Fitting a nanobody to a Cro/CI family regulator

The chemical problem at this site was how to cover a patch of prolines, alanines and larger hydrophobic side chains while accommodating the charged residues around it. Nonpolar surface rewards a close fit, whereas a charge buried without a partner is costly. The target was a Cro/CI family transcriptional regulator from Enterobacterales, possibly just one domain of it, and the binder was a nanobody.

Target sequence: MKPVIKTKITGLATKSEIARRIGVKPQAVHQWMLKHIPPYQVIPFCAALEWSVTPHQVDPVLYPNPNDGLPAELHGSSAAA

Starting nanobody: QVQLQESGGGLVQAGGSLRLSCTASGRTSDIYWMGWFRQAPGKDREFVAAIIWNTGITDNAGSVKGRFTISRDNAKNTVYLQMNSLKPEDTAVYYCAAGTISYGSGYSLRKYWGQGTQVTVSS

Folding the sequences together gives this model.
């Protein structure tokens, strides 16, 4: 995950709030931000941030196209302000 | 609203193989991943493997990489865990899991668990 995306995420919600929305411990989200988000958690992570970041922005190796993992109704819309 | 039915657990000698299966029923159209977790006595439940339903992308825990393979049959809503080169430390209750996402009135994230199946690896 690129540093600019990490900075955007920290401006959207705290790690504790993200953890609460997903149903994990805050320590898990902290480790994800240091290392990587497990593949099965990428979509829940983006959904918890209300798609302000996309699966492509979070994990471009697993989601190489801009709309990969993104709900169909959000295709063609900007996820970033 | 999603039910998970596991099968394939049992007793096996070290070095042996087992294949676990898990079939989802109910409101399966919202499933975006399925996978396996395990819990040994006195330890926390730990991730084993998962598959992203629409892409087929897989992820495995480091402790099982190269030995366990997760796969799917989308037509049957079934995920498989092929466990090879089993070791006594793989002994645990194995739980099938599924994650759903719904975009109705906002978003809704849910996780579902099977009842668990015992895998015992004897030396």
């Amino acid at each position: 995950m690129k540093p600019v995306i990490k900075t955007k995420i920290t401006g959207l919600a705290t790690k504790s709030e993200i953890a609460r929305r997903i149903g994990v411990k805050p320590q898990a989200v902290h480790q994800w931000m240091l290392k990587h988000i497990p593949p099965y958690q990428v979509i829940p992570f983006c959904a918890a941030l209300e798609w302000s970041v996309t699966p492509h922005q979070v994990d471009p190796v697993l989601y190489p196209n801009p709309n990969d993992g993104l709900p169909a109704e959000l295709h063609g819309s900007s996820a970033a302000a | 609203q999603v039910q998970l039915q596991e099968s394939g657990g049992g007793l096996v000698q070290a070095g042996g193989s087992l294949r676990l299966s898990c079939t989802a029923s109910g409101r399966t159209s919202d499933i975006y991943w399925m996978g396996w977790f395990r819990q040994a006595p006195g330890k926390d439940r730990e991730f084993v493997a998962a598959i992203i339903w629409n892409t087929g992308i897989t992820d495995n825990a480091g402790s099982v990489k190269g030995r366990f393979t997760i796969s799917r049959d989308n037509a049957k809503n079934t995920v498989y865990l092929q466990m090879n080169s089993l070791k006594p430390e793989d002994t645990a209750v194995y739980y099938c899991a599924a994650g759903t996402i719904s975009y109705g009135s906002g978003y809704s994230l849910r996780k579902y668990w099977g009842q668990g199946t015992q895998v015992t690896v004897s030396s």

All structures and changes in binding described here were computed, and none was measured. Numbering runs sequentially along each chain, with no antibody scheme. Each variant was compared with the parent sequence, meaning the best design up to that point.

The first variant combined Y103F and Y107M in CDR3. Y103 had rested against target W51 and P71, and Y107 against target A47 and A48. The predicted effect of the pair was weaker binding. No reliable pose emerged, so there were no new contacts to interpret, and the loss of a hydroxyl at 103 could not be separated from the loss of a ring at 107.

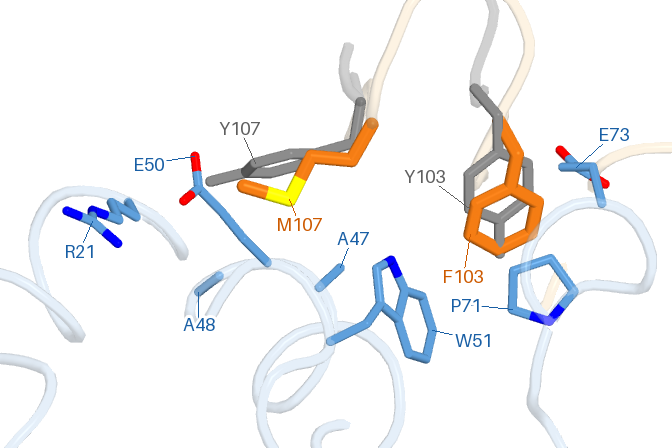
Y103F and Y107M are shown with target A47, A48, W51 and P71, with old side chains in gray, new ones in orange and target residues in blue. These views use one predicted model apiece and draw its polar contacts as dashes; the text follows the consensus of the predictions, so the two can differ.

I52T altered a CDR2 residue that touched target P39 and Y40. This variant seemed, in the model, to bind about as strongly as the parent sequence. Threonine kept P39 and let go of Y40. It branches at the beta carbon as isoleucine does, which may have preserved enough of the local shape.

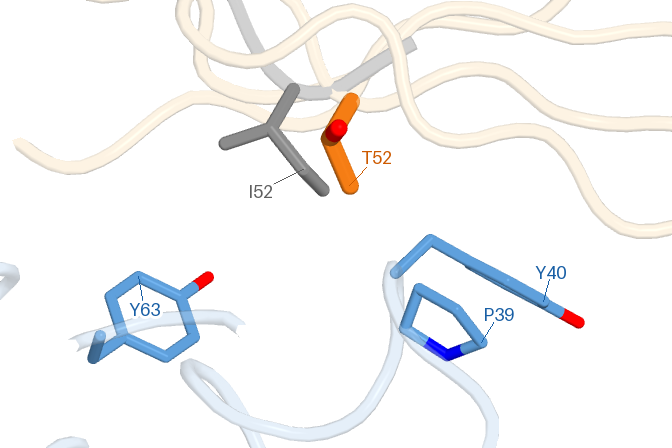
I52T is shown with target P39, Y40 and Y63.

Next came I57Y with Y107W. I57, in CDR2, had contacted target L62, while Y107 lay on target A47 and A48. With both engineered in, the target was predicted to find the nanobody a tighter partner. Y57 reached P39 as well as L62, and W107 kept A47 while trading A48 for W51 and P71. Broader rings plausibly covered more nonpolar surface, though this variant could not apportion the credit. Both substitutions entered the parent sequence.

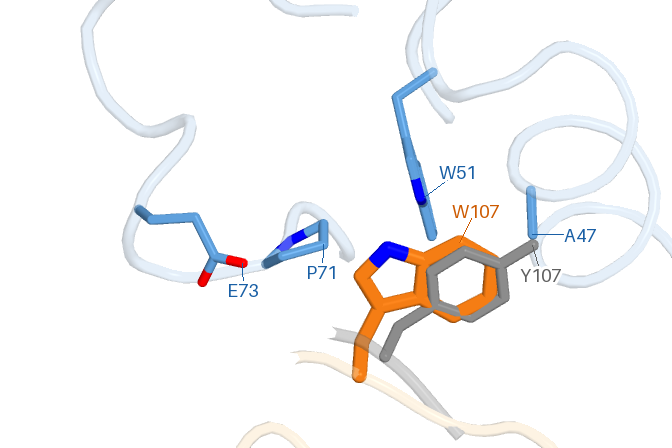
Y107W is shown with target A47, W51, P71 and E73, with the old binder overlaid on the new pose.

G99M added a side chain at a CDR3 position that had no stable contact with the target. Once the binder acquired it, the modelled complex was far more stable. M99 settled against target I22 and P44, probably filling space that glycine had left empty. The surroundings shifted too: binder I101 gained target I43 and P44, and binder D59 gained target Y40, while binder F37 lost Y40 and binder I52 lost P39 and L62. G99M was carried forward.

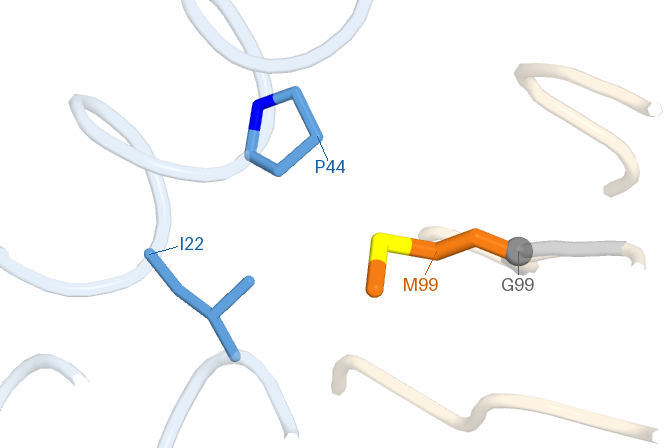
G99M is shown with target I22 and P44, with the old binder overlaid on the new pose.

G104S and G106K replaced two more CDR3 glycines, neither in steady contact with the target. The change seemed to do little to predicted binding. S104 still found no partner, and K106 lay against target E50. Binder W107 moved off target W51 and P71 onto R21 and A48, and hydrogen-bonded to E50. The gains and losses may have cancelled, and the parent sequence stayed as it was.

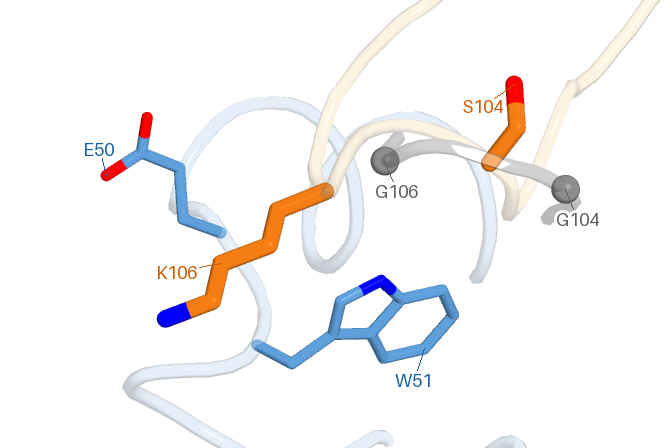
G104S and G106K are shown with target E50 and W51, with the old binder overlaid on the new pose.

G106K was then paired with K111I. G106 had no steady partner, while K111, also in CDR3, touched target G23 and hydrogen-bonded to its backbone. The expected effect was that binding weakened. K106 made no lasting contact, and I111 still touched G23 but without the hydrogen bond. That loss was a plausible cause, though not an isolated one. New contacts from binder W33 to target Q41 and from binder L109 to target I22 apparently did not compensate.

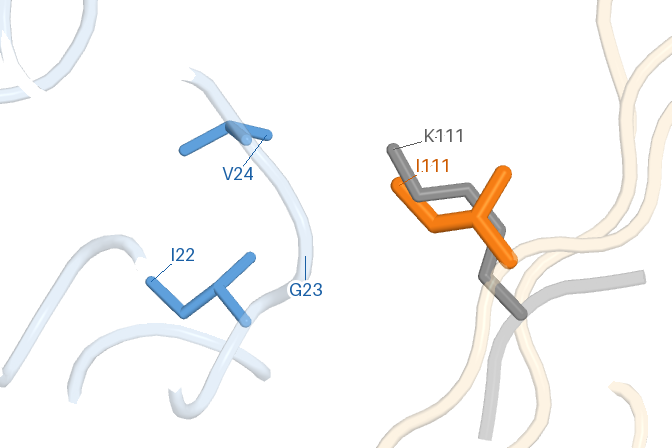
K111I is shown with target I22, G23 and V24.

Y103H changed a residue that by now rested only on target P71. The model suggested that this variant bound more strongly than the parent sequence. H103 gave up that contact and hydrogen-bonded to target E73. A compact ring able to donate to a carboxylate probably suited this acidic edge better than tyrosine did. The substitution was kept.

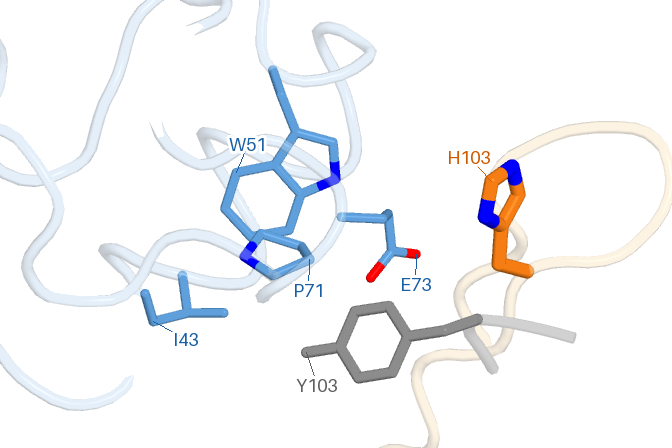
Y103H is shown with target I43, W51, P71 and E73.

Y57D put an acid in place of the ring lying on target P39 and L62. With it in place, the target was expected to find the binder an essentially unchanged partner. D57 held no steady contact, so the ring's packing seemed to be worth little at this stage. The parent sequence retained Y57.

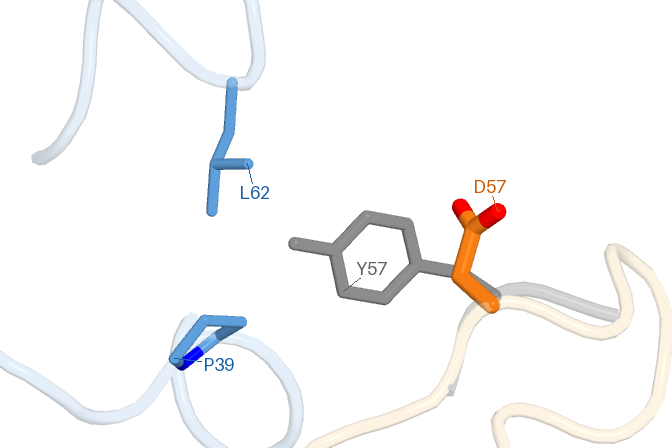
Y57D is shown with target P39 and L62.

I101M exchanged a CDR3 residue seated on target I43 and P44. On acquiring it, the binder formed a complex predicted to be much less stable. M101 held only I43, and target A47 passed from binder L109 to W107. The branched isoleucine probably fitted against this helical surface in a way that the longer, more flexible methionine could not.

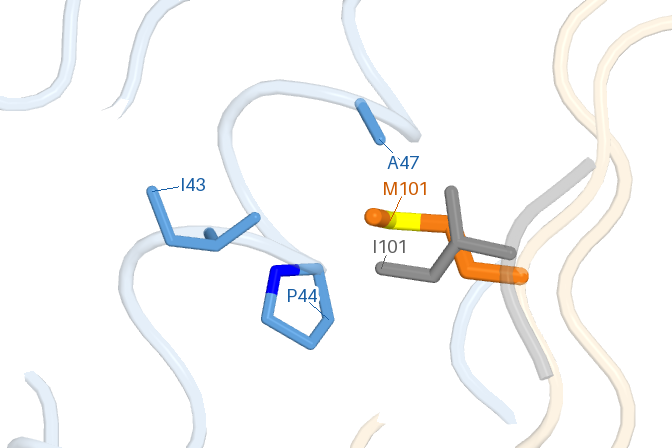
I101M is shown with target I43, P44 and A47.

Y32W enlarged a CDR1 residue that also contacted target I43 and P44. The change seemed to hurt predicted binding. W32 kept I43 but lost P44, although binder I101 picked up target A47. The indole may have been too bulky to sit where the tyrosine had.

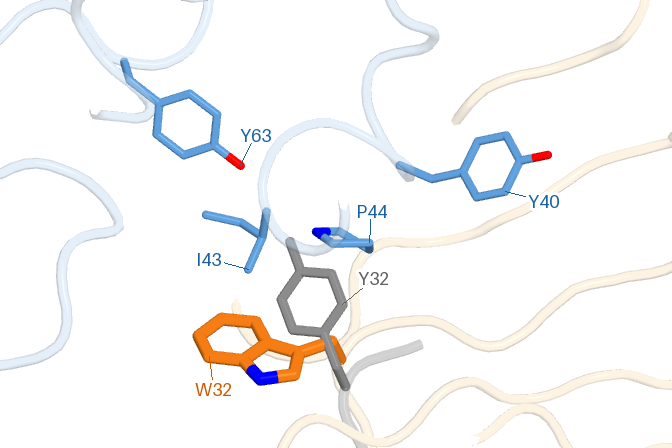
Y32W is shown with target Y40, I43, P44 and Y63.

Y57F removed the hydroxyl from the ring on target P39 and L62. The predicted effect was that binding became neither stronger nor weaker. F57 kept both contacts. Taken with the aspartate result, this suggested a permissive position, and the parent sequence was left alone.

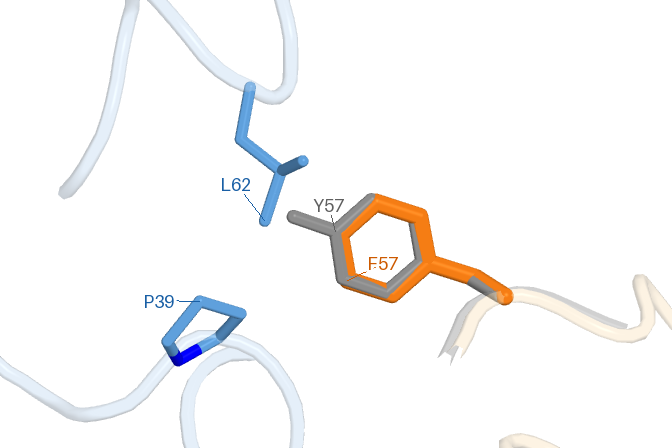
Y57F is shown with target P39 and L62.

I52M replaced an isoleucine whose only remaining partner was target Y40. The variant was computed to bind far less strongly than the parent sequence. The model could not place it with confidence, so contacts offered no explanation. Since threonine had been tolerated earlier, the position may have needed a short, beta-branched side chain.

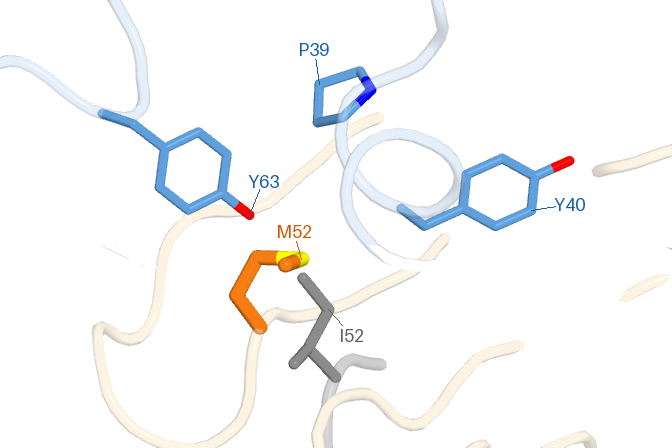
I52M is shown with target P39, Y40 and Y63.

K111V, on its own, replaced the lysine that touched target G23 and bonded to its backbone. With this substitution, the target was predicted to find the nanobody a looser partner. V111 only grazed target I22 and G23. Binder I101 also lost target I43, while the backbone of binder W107 gained a hydrogen bond to target E50. Neither valine nor isoleucine has a side-chain donor, which pointed to lysine's reach and hydrogen bond as the useful features.

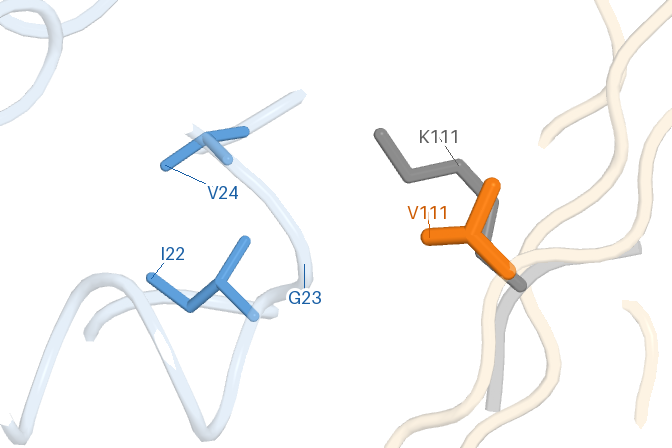
K111V is shown with target I22, G23 and V24.

W107Y restored the original residue where tryptophan now spanned target E50, W51 and P71. With tyrosine back, the modelled complex was less stable. Y107 kept W51 and P71, dropped E50 and hydrogen-bonded to target E73, while binder H103 lost its own bond to E73. Binder L109 gained target I22. Tryptophan probably helped both by covering more surface and by leaving E73 to the histidine.

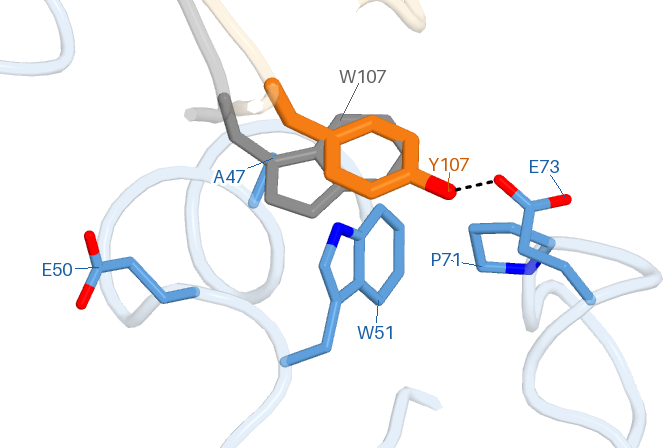
W107Y is shown with target A47, E50, W51, P71 and E73.

A50M and L109V came together. A50, in CDR2, sat against target Y40, and L109, in CDR3, covered target P44, A47 and A48. The change seemed to hurt badly in the prediction, and no trustworthy pose was found. Methionine might have crowded Y40, or valine might have fallen short of the helix, but neither was tested alone.

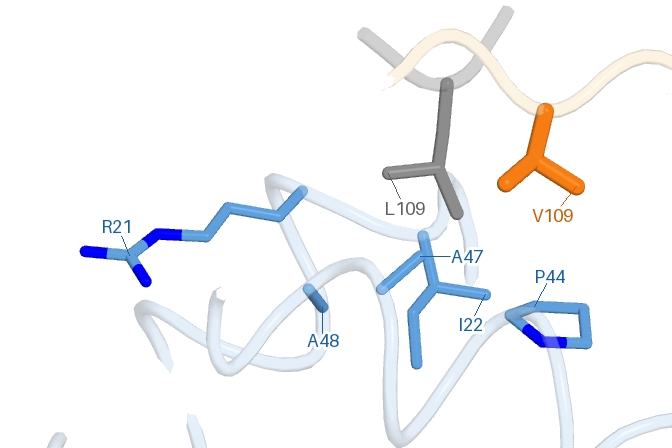
L109V is shown with target I22, P44, A47 and A48.

I52M was also combined with G106Y. I52 had touched target Y40, and G106 had just brushed target E50. The predicted effect was much weaker binding. M52 contacted P39 and Y40, and Y106 spread over target R21, A47, A48 and E50. However, binder Y57 lost target P39, M99 lost I22 and I101 lost I43. I52M had already done poorly alone, so the tyrosine's own effect was unclear, but its added contacts did not rescue the variant.

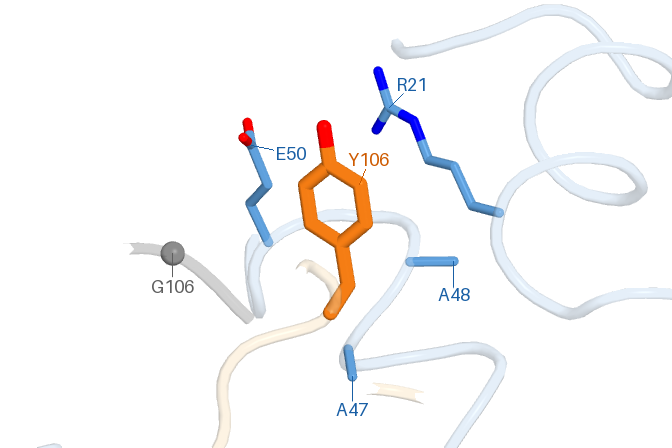
G106Y is shown with target R21, A47, A48 and E50, with the old binder overlaid on the new pose.

The best design overall carried I57Y, G99M, Y103H and Y107W. It was predicted to bind far better than the starting nanobody, with a confidently modelled interface that also included a salt bridge from framework D44 to target K25.

Final nanobody: QVQLQESGGGLVQAGGSLRLSCTASGRTSDIYWMGWFRQAPGKDREFVAAIIWNTGYTDNAGSVKGRFTISRDNAKNTVYLQMNSLKPEDTAVYYCAAMTISHGSGWSLRKYWGQGTQVTVSS

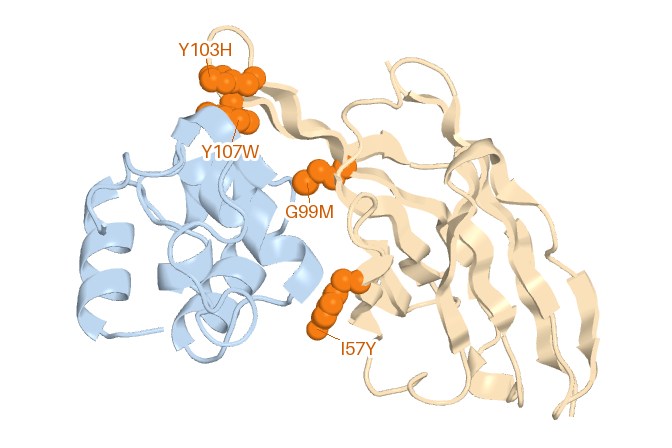
The final complex is shown with the target in pale blue, the binder in pale orange and the side chains that differ from the start as orange spheres.

For this target, the predictions favored close nonpolar packing around P44, with binder M99 reaching target I22, binder I101 and Y32 sharing target I43 and P44, and binder L109 extending to target A47 and A48. Target Y40 was held by binder W33, F47, A50, I52 and D59, with a short branched side chain preferred at 52. Toward the edges, the model favored tryptophan at 107 against target W51 and P71, histidine at 103 for target E73, and lysine at 111 for the backbone of target G23. Position 57 was forgiving, and side chains added at 104 and 106 brought no gain in the combinations tried. The things to avoid were methionine at 52 or 101, tryptophan at 32, a purely hydrocarbon side chain at 111, and new contacts made at the expense of the packing on target I22, I43 and P44.